Side-chain preferences of a minibinder against a Pseudomonas DUF4265 protein

The surface that the binder covers on its target, a DUF4265 domain-containing protein from Pseudomonas, consists mostly of strands and loops, with a helical stretch alongside. It mixes aromatic and other nonpolar side chains with charged groups and accessible backbone. The binder is a 63-residue minibinder built from strands and helices.

Target sequence: MVTESSCSVTHLRRRPVNDCQGPAILRKSARLARGPKGTAAYYSMNQGQVMDKIMLRLTVVDDYPPVASEGVWAERQPDGLYRIANLPFYSQDACYEDDVEVQVEADGLKWFRRVGRSSGNSTLRLVFFDAGRARTPEVLARINALGCSWEGMSKAFLAVNVPASVSLDSVLEYLQECFEQDWLDYESGLLRQ

Starting binder sequence: MKGVWVDKNDDGNYVVYALDDNDEEAEPLAESDDLEEAAEVWAEYRGDNLFDDIASILLYLLR

Backbone model:
Amino acid sequence: MVTESSCSVTHLRRRPVNDCQGPAILRKSARLARGPKGTAAYYSMNQGQVMDKIMLRLTVVDDYPPVASEGVWAERQPDGLYRIANLPFYSQDACYEDDVEVQVEADGLKWFRRVGRSSGNSTLRLVFFDAGRARTPEVLARINALGCSWEGMSKAFLAVNVPASVSLDSVLEYLQECFEQDWLDYESGLLRQ
Amino acid sequence: MKGVWVDKNDDGNYVVYALDDNDEEAEPLAESDDLEEAAEVWAEYRGDNLFDDIASILLYLLR
Repeated sequence: MVTESSCSVTHLRRRPVNDCQGPAILRKSARLARGPKGTAAYYSMNQGQVMDKIMLRLTVVDDYPPVASEGVWAERQPDGLYRIANLPFYSQDACYEDDVEVQVEADGLKWFRRVGRSSGNSTLRLVFFDAGRARTPEVLARINALGCSWEGMSKAFLAVNVPASVSLDSVLEYLQECFEQDWLDYESGLLRQ
Repeated sequence: MKGVWVDKNDDGNYVVYALDDNDEEAEPLAESDDLEEAAEVWAEYRGDNLFDDIASILLYLLR
């Protein structure tokens, strides 16, 4: 299919589905095969600090994003704001390293209220097409060389952080080249440039 | 930040990898023929409680 999937990052479900995973979905015991590092605490303790989970509400339009919220780790700052320590995948309201105000709601979770101090960062999302999947390492190396960082859900779906010190236009120019080669499409998160 | 991601290996199993600061994959954290089990490991390492939604997204992305 050449049309919508190449033109829209927002339609992750455009391809027809007829290659279902069979009975393998029912194997709950495979959780015991976890690797030696063991826990998600690896990320929350990566900097030698205890992190808090912050929930970000997402505005869903036409079933996209496919979730109504996402979680990120954050570090409480001396003034009580929380510094976001993950790249949000979908949020249009906050970026990596923003210091944000939160509110504990009735569910006991800390929910994002507003940005208290902006990092100046911007977020982009990348979706690799089949033709571009072998290129993921090359593209990510170039993203790093431009001064950006990234976090992936898979080799096909990643978020990119564009620091305030890095030209967003330069990053977008490169990504447009990748798009024209049919390797990937890209989409804006929150842009601050 | 590097990250944790899910990929499908040549045997058709889903493997969860942690990436270190040098862009190198660490040891596989888990391997399962069940995508929901792999997605649960991914979400646990990322610290996300969106497990069911993440499994649906990964199922679509990794077809």

All structures and binding effects described here are computed, and none has been measured. Each variant is made from and compared with the baseline, the best design up to that point.

The first variant combines D7Q and N49V. Binder D7, in the first strand, forms a salt bridge with target K155, while loop residue N49 rests against target M55. Should the binder carry both changes, its affinity is predicted to fall. No reliable pose emerges, so the lost charge pair is only a possible cause.

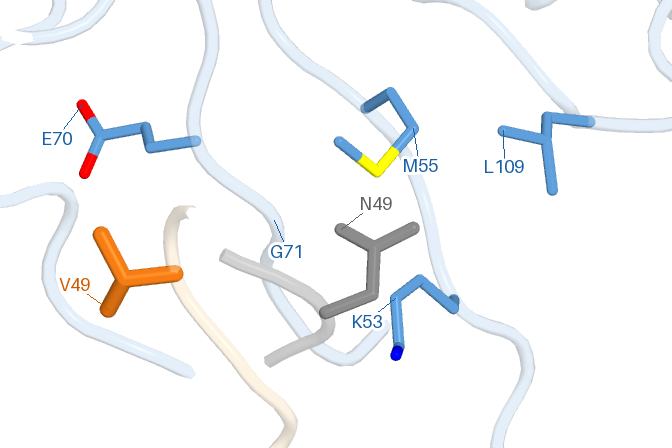
N49V near target K53, M55 and E70, with the old side chain gray, the new one orange and target residues blue. These views use one predicted model apiece and draw its polar contacts as dashes; some don't hold up in repeat predictions, and the text doesn't count them.

E44D and R46H alter the binder's first helix. E44 grazes target A40, whereas R46 hydrogen-bonds to the backbone of target G71 and L87, lies against F89 and pairs with E151. With these changes, predicted binding comes out weaker than for the baseline. The variant cannot be placed confidently, but histidine, shorter and mostly uncharged, seems unlikely to reproduce arginine's contacts.

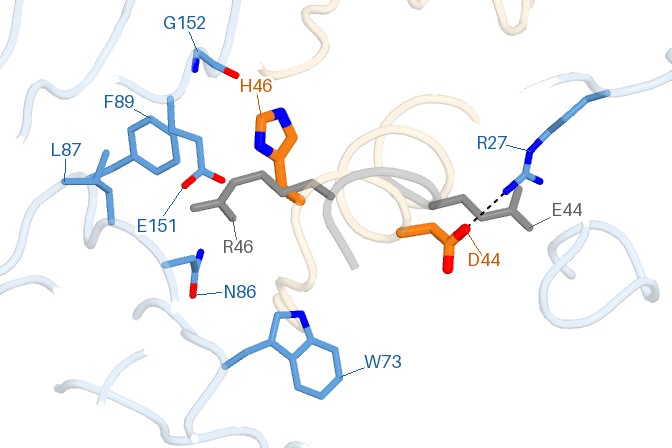
R46H and E44D with target W73, L87, F89 and E151.

K2I and P28V fall in the first and third strands. K2 only brushes target N144 and W150 to G152, and P28 has no lasting contact. Predicted affinity improves greatly, and both changes enter the baseline. Neither new residue touches the target consistently, but the binder shifts, bringing its D23 against target W150 and its D48 against target E70. Isoleucine and valine both suit strands, so the benefit may come through the binder's fold.

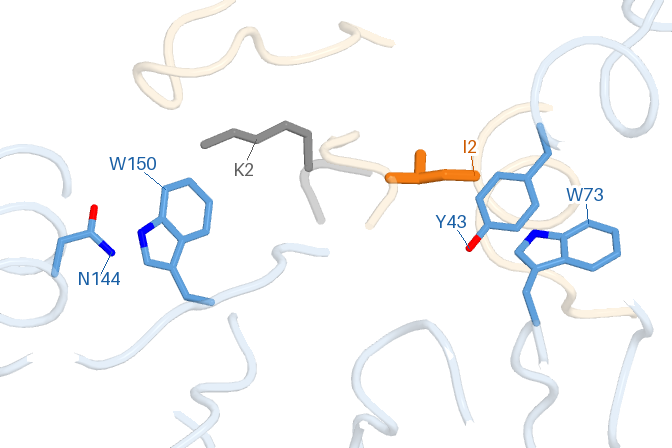
K2I with target Y43, N144 and W150.

D23L replaces the loop aspartate lying on target W150, and E31D alters a third-strand residue with no stable contact. Introducing the pair is expected to lower binding. In a shifted pose, L23 meets target P137, L140 and W150, while D31 stays unengaged. The added nonpolar contact does not explain the loss.

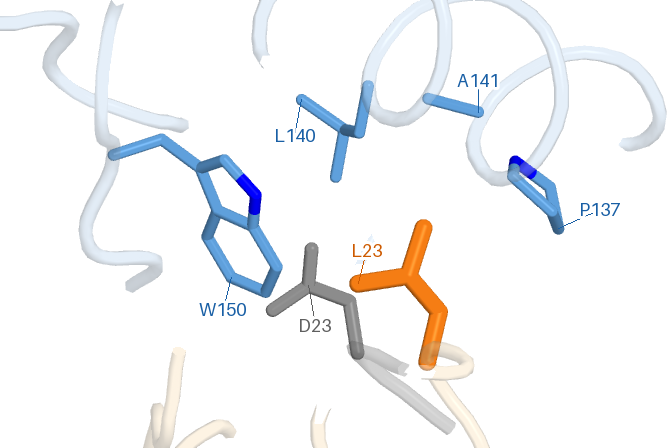
D23L with target P137, L140 and W150.

M1S and V4L lie at the binder's amino terminus, where M1 rests on target E151 and V4 skims target G152. Their modelled effect on binding is detrimental. S1 hydrogen-bonds to target N144 and W150, and L4 meets target Y43 and bonds to the G152 backbone. However, binder L19 and D23 leave target W150, and binder E25 loses its salt bridge to target K155, losses that may outweigh the new bonds.

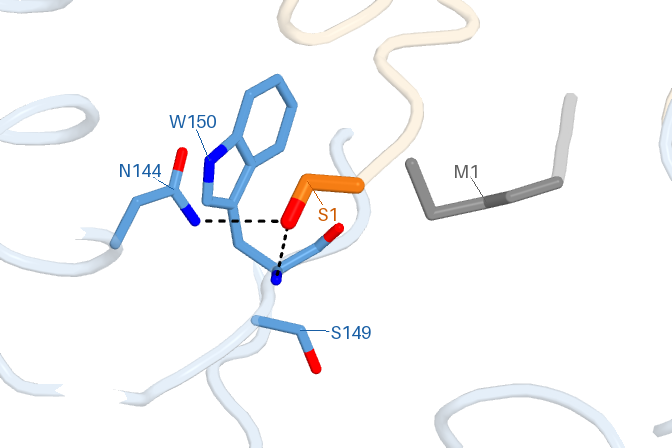
M1S with target N144, S149 and W150.

L58H and L61I modify the second helix. L58 sits against target M153, while L61 touches target A156 and F157 and bonds through its backbone to target R133. This variant shows a large loss in predicted affinity and yields no trustworthy pose. A polar histidine beside the methionine is a plausible cause, although the isoleucine may contribute.

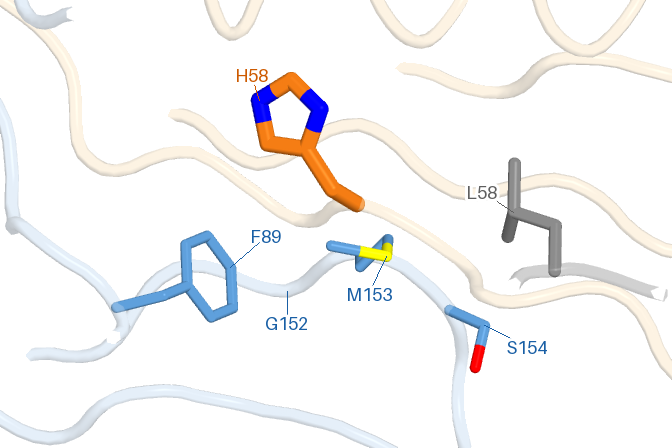
L58H with target F89, M153 and S154.

G47Y alone changes a loop glycine lying just within reach of target K53, G71, V72 and W73. Should the binder carry it, affinity is predicted to fall sharply. No dependable pose is found. Tyrosine probably lacks room here, or the loop needs a backbone conformation that only glycine adopts easily.

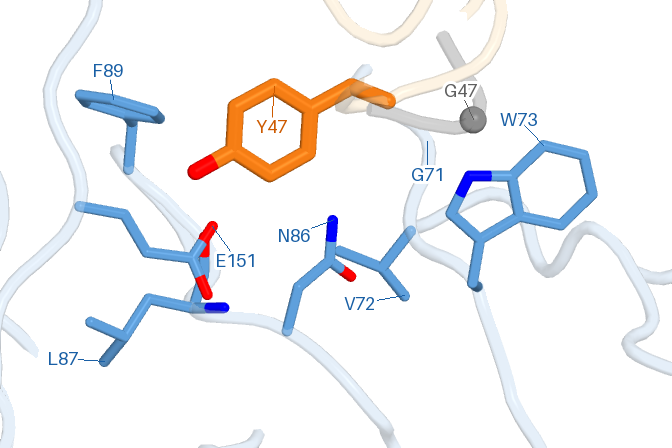
G47Y with target G71, V72 and W73.

D23G removes the loop side chain that rests on target W150. With this single change, computed binding comes out stronger, and the variant becomes the baseline. G23 hardly reaches the tryptophan, and binder I2 settles against it as the pose adjusts. Glycine may free the loop and make way for I2, which neither aspartate nor leucine would do as readily.

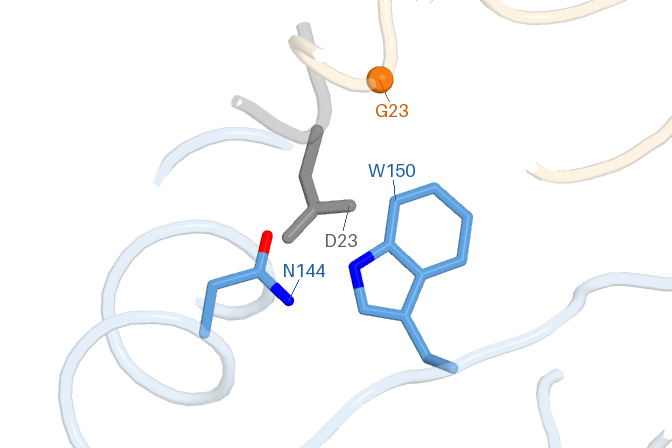
D23G with target N144 and W150.

D33H changes a loop residue that skims target R27 to S29, and V41F a first-helix residue touching target R34. Predicted affinity is roughly maintained, and the baseline stays. H33 finds no regular partner, F41 leans on target L32, and binder N49 loses a hydrogen bond to target K53. The variant appears to trade contacts without net benefit.

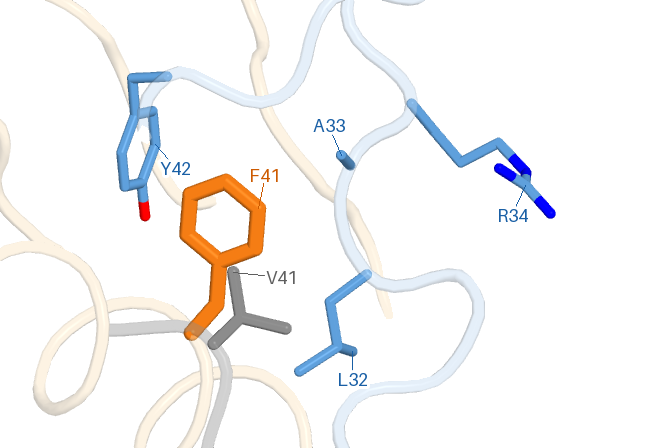
V41F with target L32, A33 and R34.

D48Q and L61Q introduce two glutamines. Loop residue D48 touches target E70 and G71, bonding to the latter's backbone, and L61 contacts target F157 and R133. Introducing both is predicted to raise binding, and they are carried forward. Q48 keeps the G71 bond, while Q61 retains its partners, adds target M153 and hydrogen-bonds to target S154. Either that bond or the removal of negative charge beside target E70 could account for the gain.

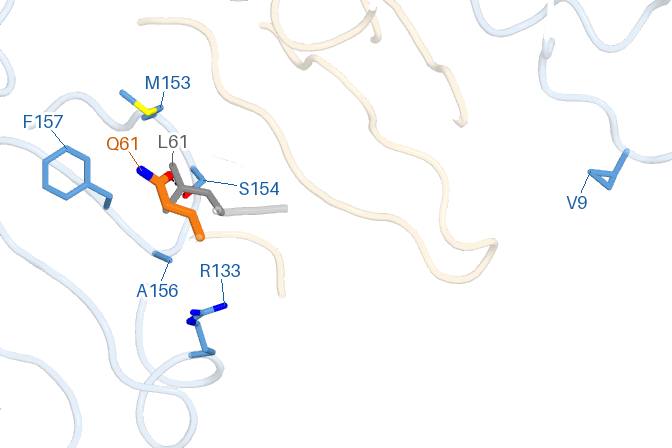
L61Q with target R133, M153, S154 and F157.

A30G, in the third strand, and V41E, in the first helix, replace residues that have no persistent target contact in this baseline. Their computed effect on binding is strongly detrimental. G30 grazes target A33, E41 engages nothing steadily, and binder I2 leaves target W150. A flexible glycine in a strand, or a charge at a formerly nonpolar site, may unsettle the fold.

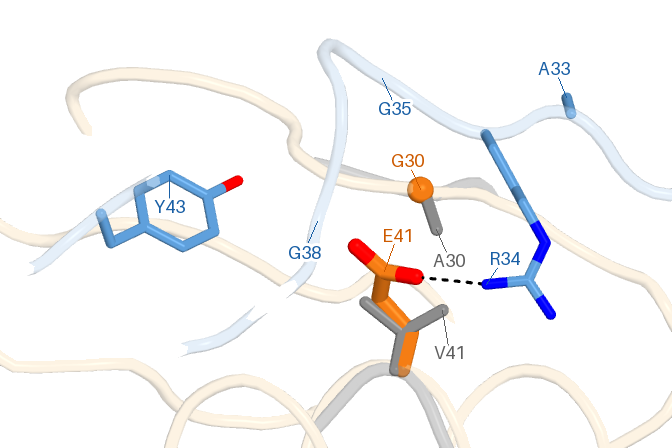
A30G and V41E with target A33, R34 and Y43.

W5I replaces a first-strand tryptophan spanning target W150 and G152 to K155, and E37Q alters a helix residue that brushes target K28 and S29. The variant registers a large loss in predicted affinity. Q37 has no stable contact. I5 still covers target G152 to K155 but misses W150, which binder I2 also loses, suggesting that the broad indole ring helps hold this patch.

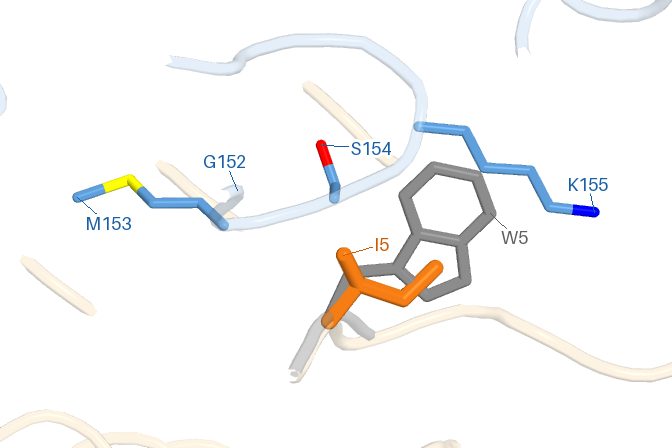
W5I with target G152, M153, S154 and K155.

N49D and L50N lie in the loop between the helices, and I57P in the second helix. N49 lightly touches target K53, M55 and L109, L50 has no regular partner, and I57 rests on target P66. Should the binder carry all three, affinity is predicted to rise, so they join the baseline. D49 forms a salt bridge with target K53, N50 bonds to the backbone of target S69, and P57 remains on target P66. The new polar contacts are the likeliest reason, though no change is tested alone.

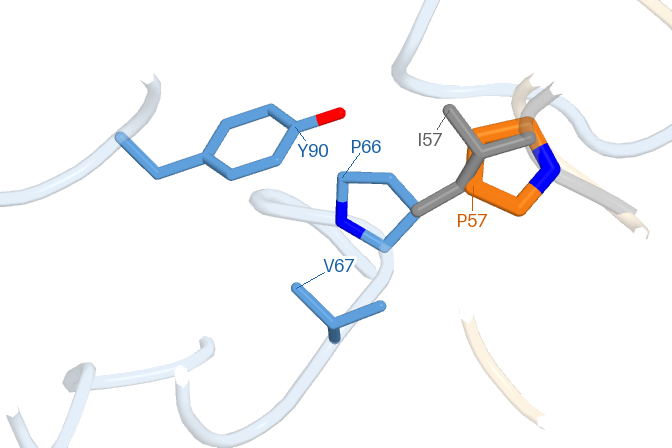
I57P with target P66, V67 and Y90.

N22I, Y45I and R46M come together. Loop residue N22 is unengaged, helix residue Y45 lies on target G35, T39 and Y42, and R46 bonds to target G71, L87 and E151. With these changes, modelled binding comes out far weaker than for the baseline. I22 gains no partner, I45 loses the tyrosine's packing, and M46 touches target E151 without a salt bridge. Losing the ring, the charged group or both probably explains the decline.

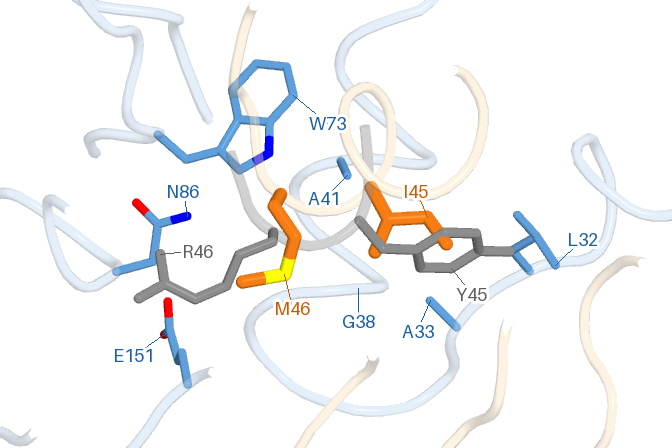
R46M and Y45I with target W73, N86 and E151.

A38M, E44D and R46M all sit in the first helix. A38 has no lasting contact, the E44 backbone bonds to target T39, and R46 holds the same polar network. Predicted affinity worsens greatly. M38 stays unengaged and D44 touches target T39. M46 lies on target F89 and E151 but lacks the salt bridge and the bonds to G71 and L87, suggesting that packing cannot substitute for arginine's polar tip.

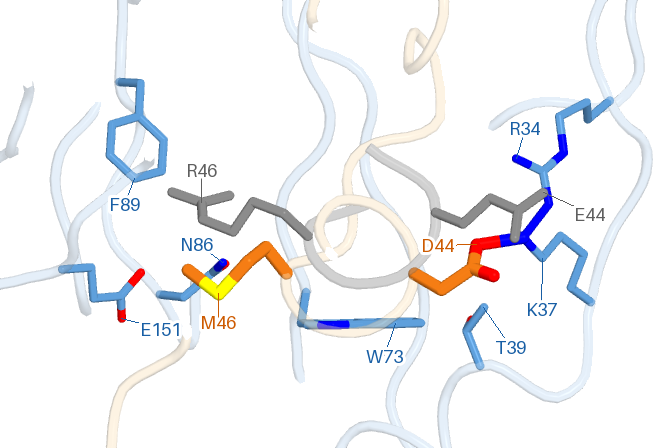
R46M and E44D with target T39, N86, F89 and E151.

The best design overall carries K2I, D23G, P28V, D48Q, N49D, L50N, I57P and L61Q. It is predicted to bind far better than the starting design, with a confidently modelled interface.

Final binder sequence: MIGVWVDKNDDGNYVVYALDDNGEEAEVLAESDDLEEAAEVWAEYRGQDNFDDIASPLLYQLR

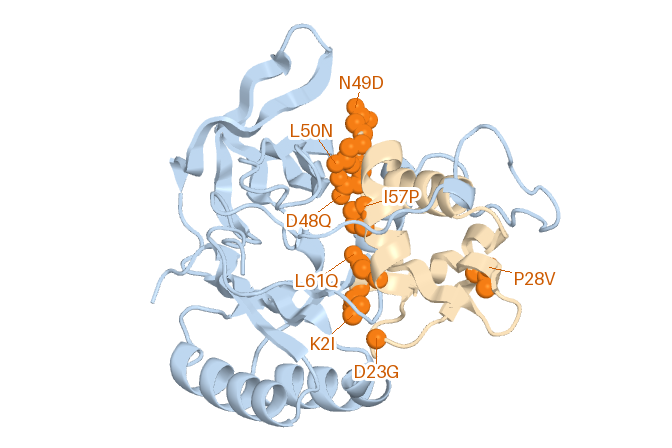
The final complex, with the target pale blue, the binder pale orange and side chains that differ from the start as orange spheres.

The predictions favor a binder whose first strand pairs with the backbone of target M153 through V6, with nonpolar I2, W5 and L19 gathered on target W150 and acidic D7 and E25 facing target K155. They also favor glycine at binder position 23 and the strand-forming pair I2 and V28. In the helices, binder W42 and L58 cover target M153, aromatic Y45 meets target T39 and Y42, and R46 links target E151 to nearby backbone. Small G47 followed by polar Q48, D49 and N50 suits the region around target K53 and S69 to G71, while binder Q61 supplies a hydrogen bond to target S154.

The predictions disfavor bulk at binder position 47. Variants that replace W5, D7, Y45, R46 or L58, or that combine A30G with V41E, also fare worse, although none of these changes is isolated. Added contacts alone do not ensure better predicted binding, especially when the binder shifts and gives up part of its hold on target W150.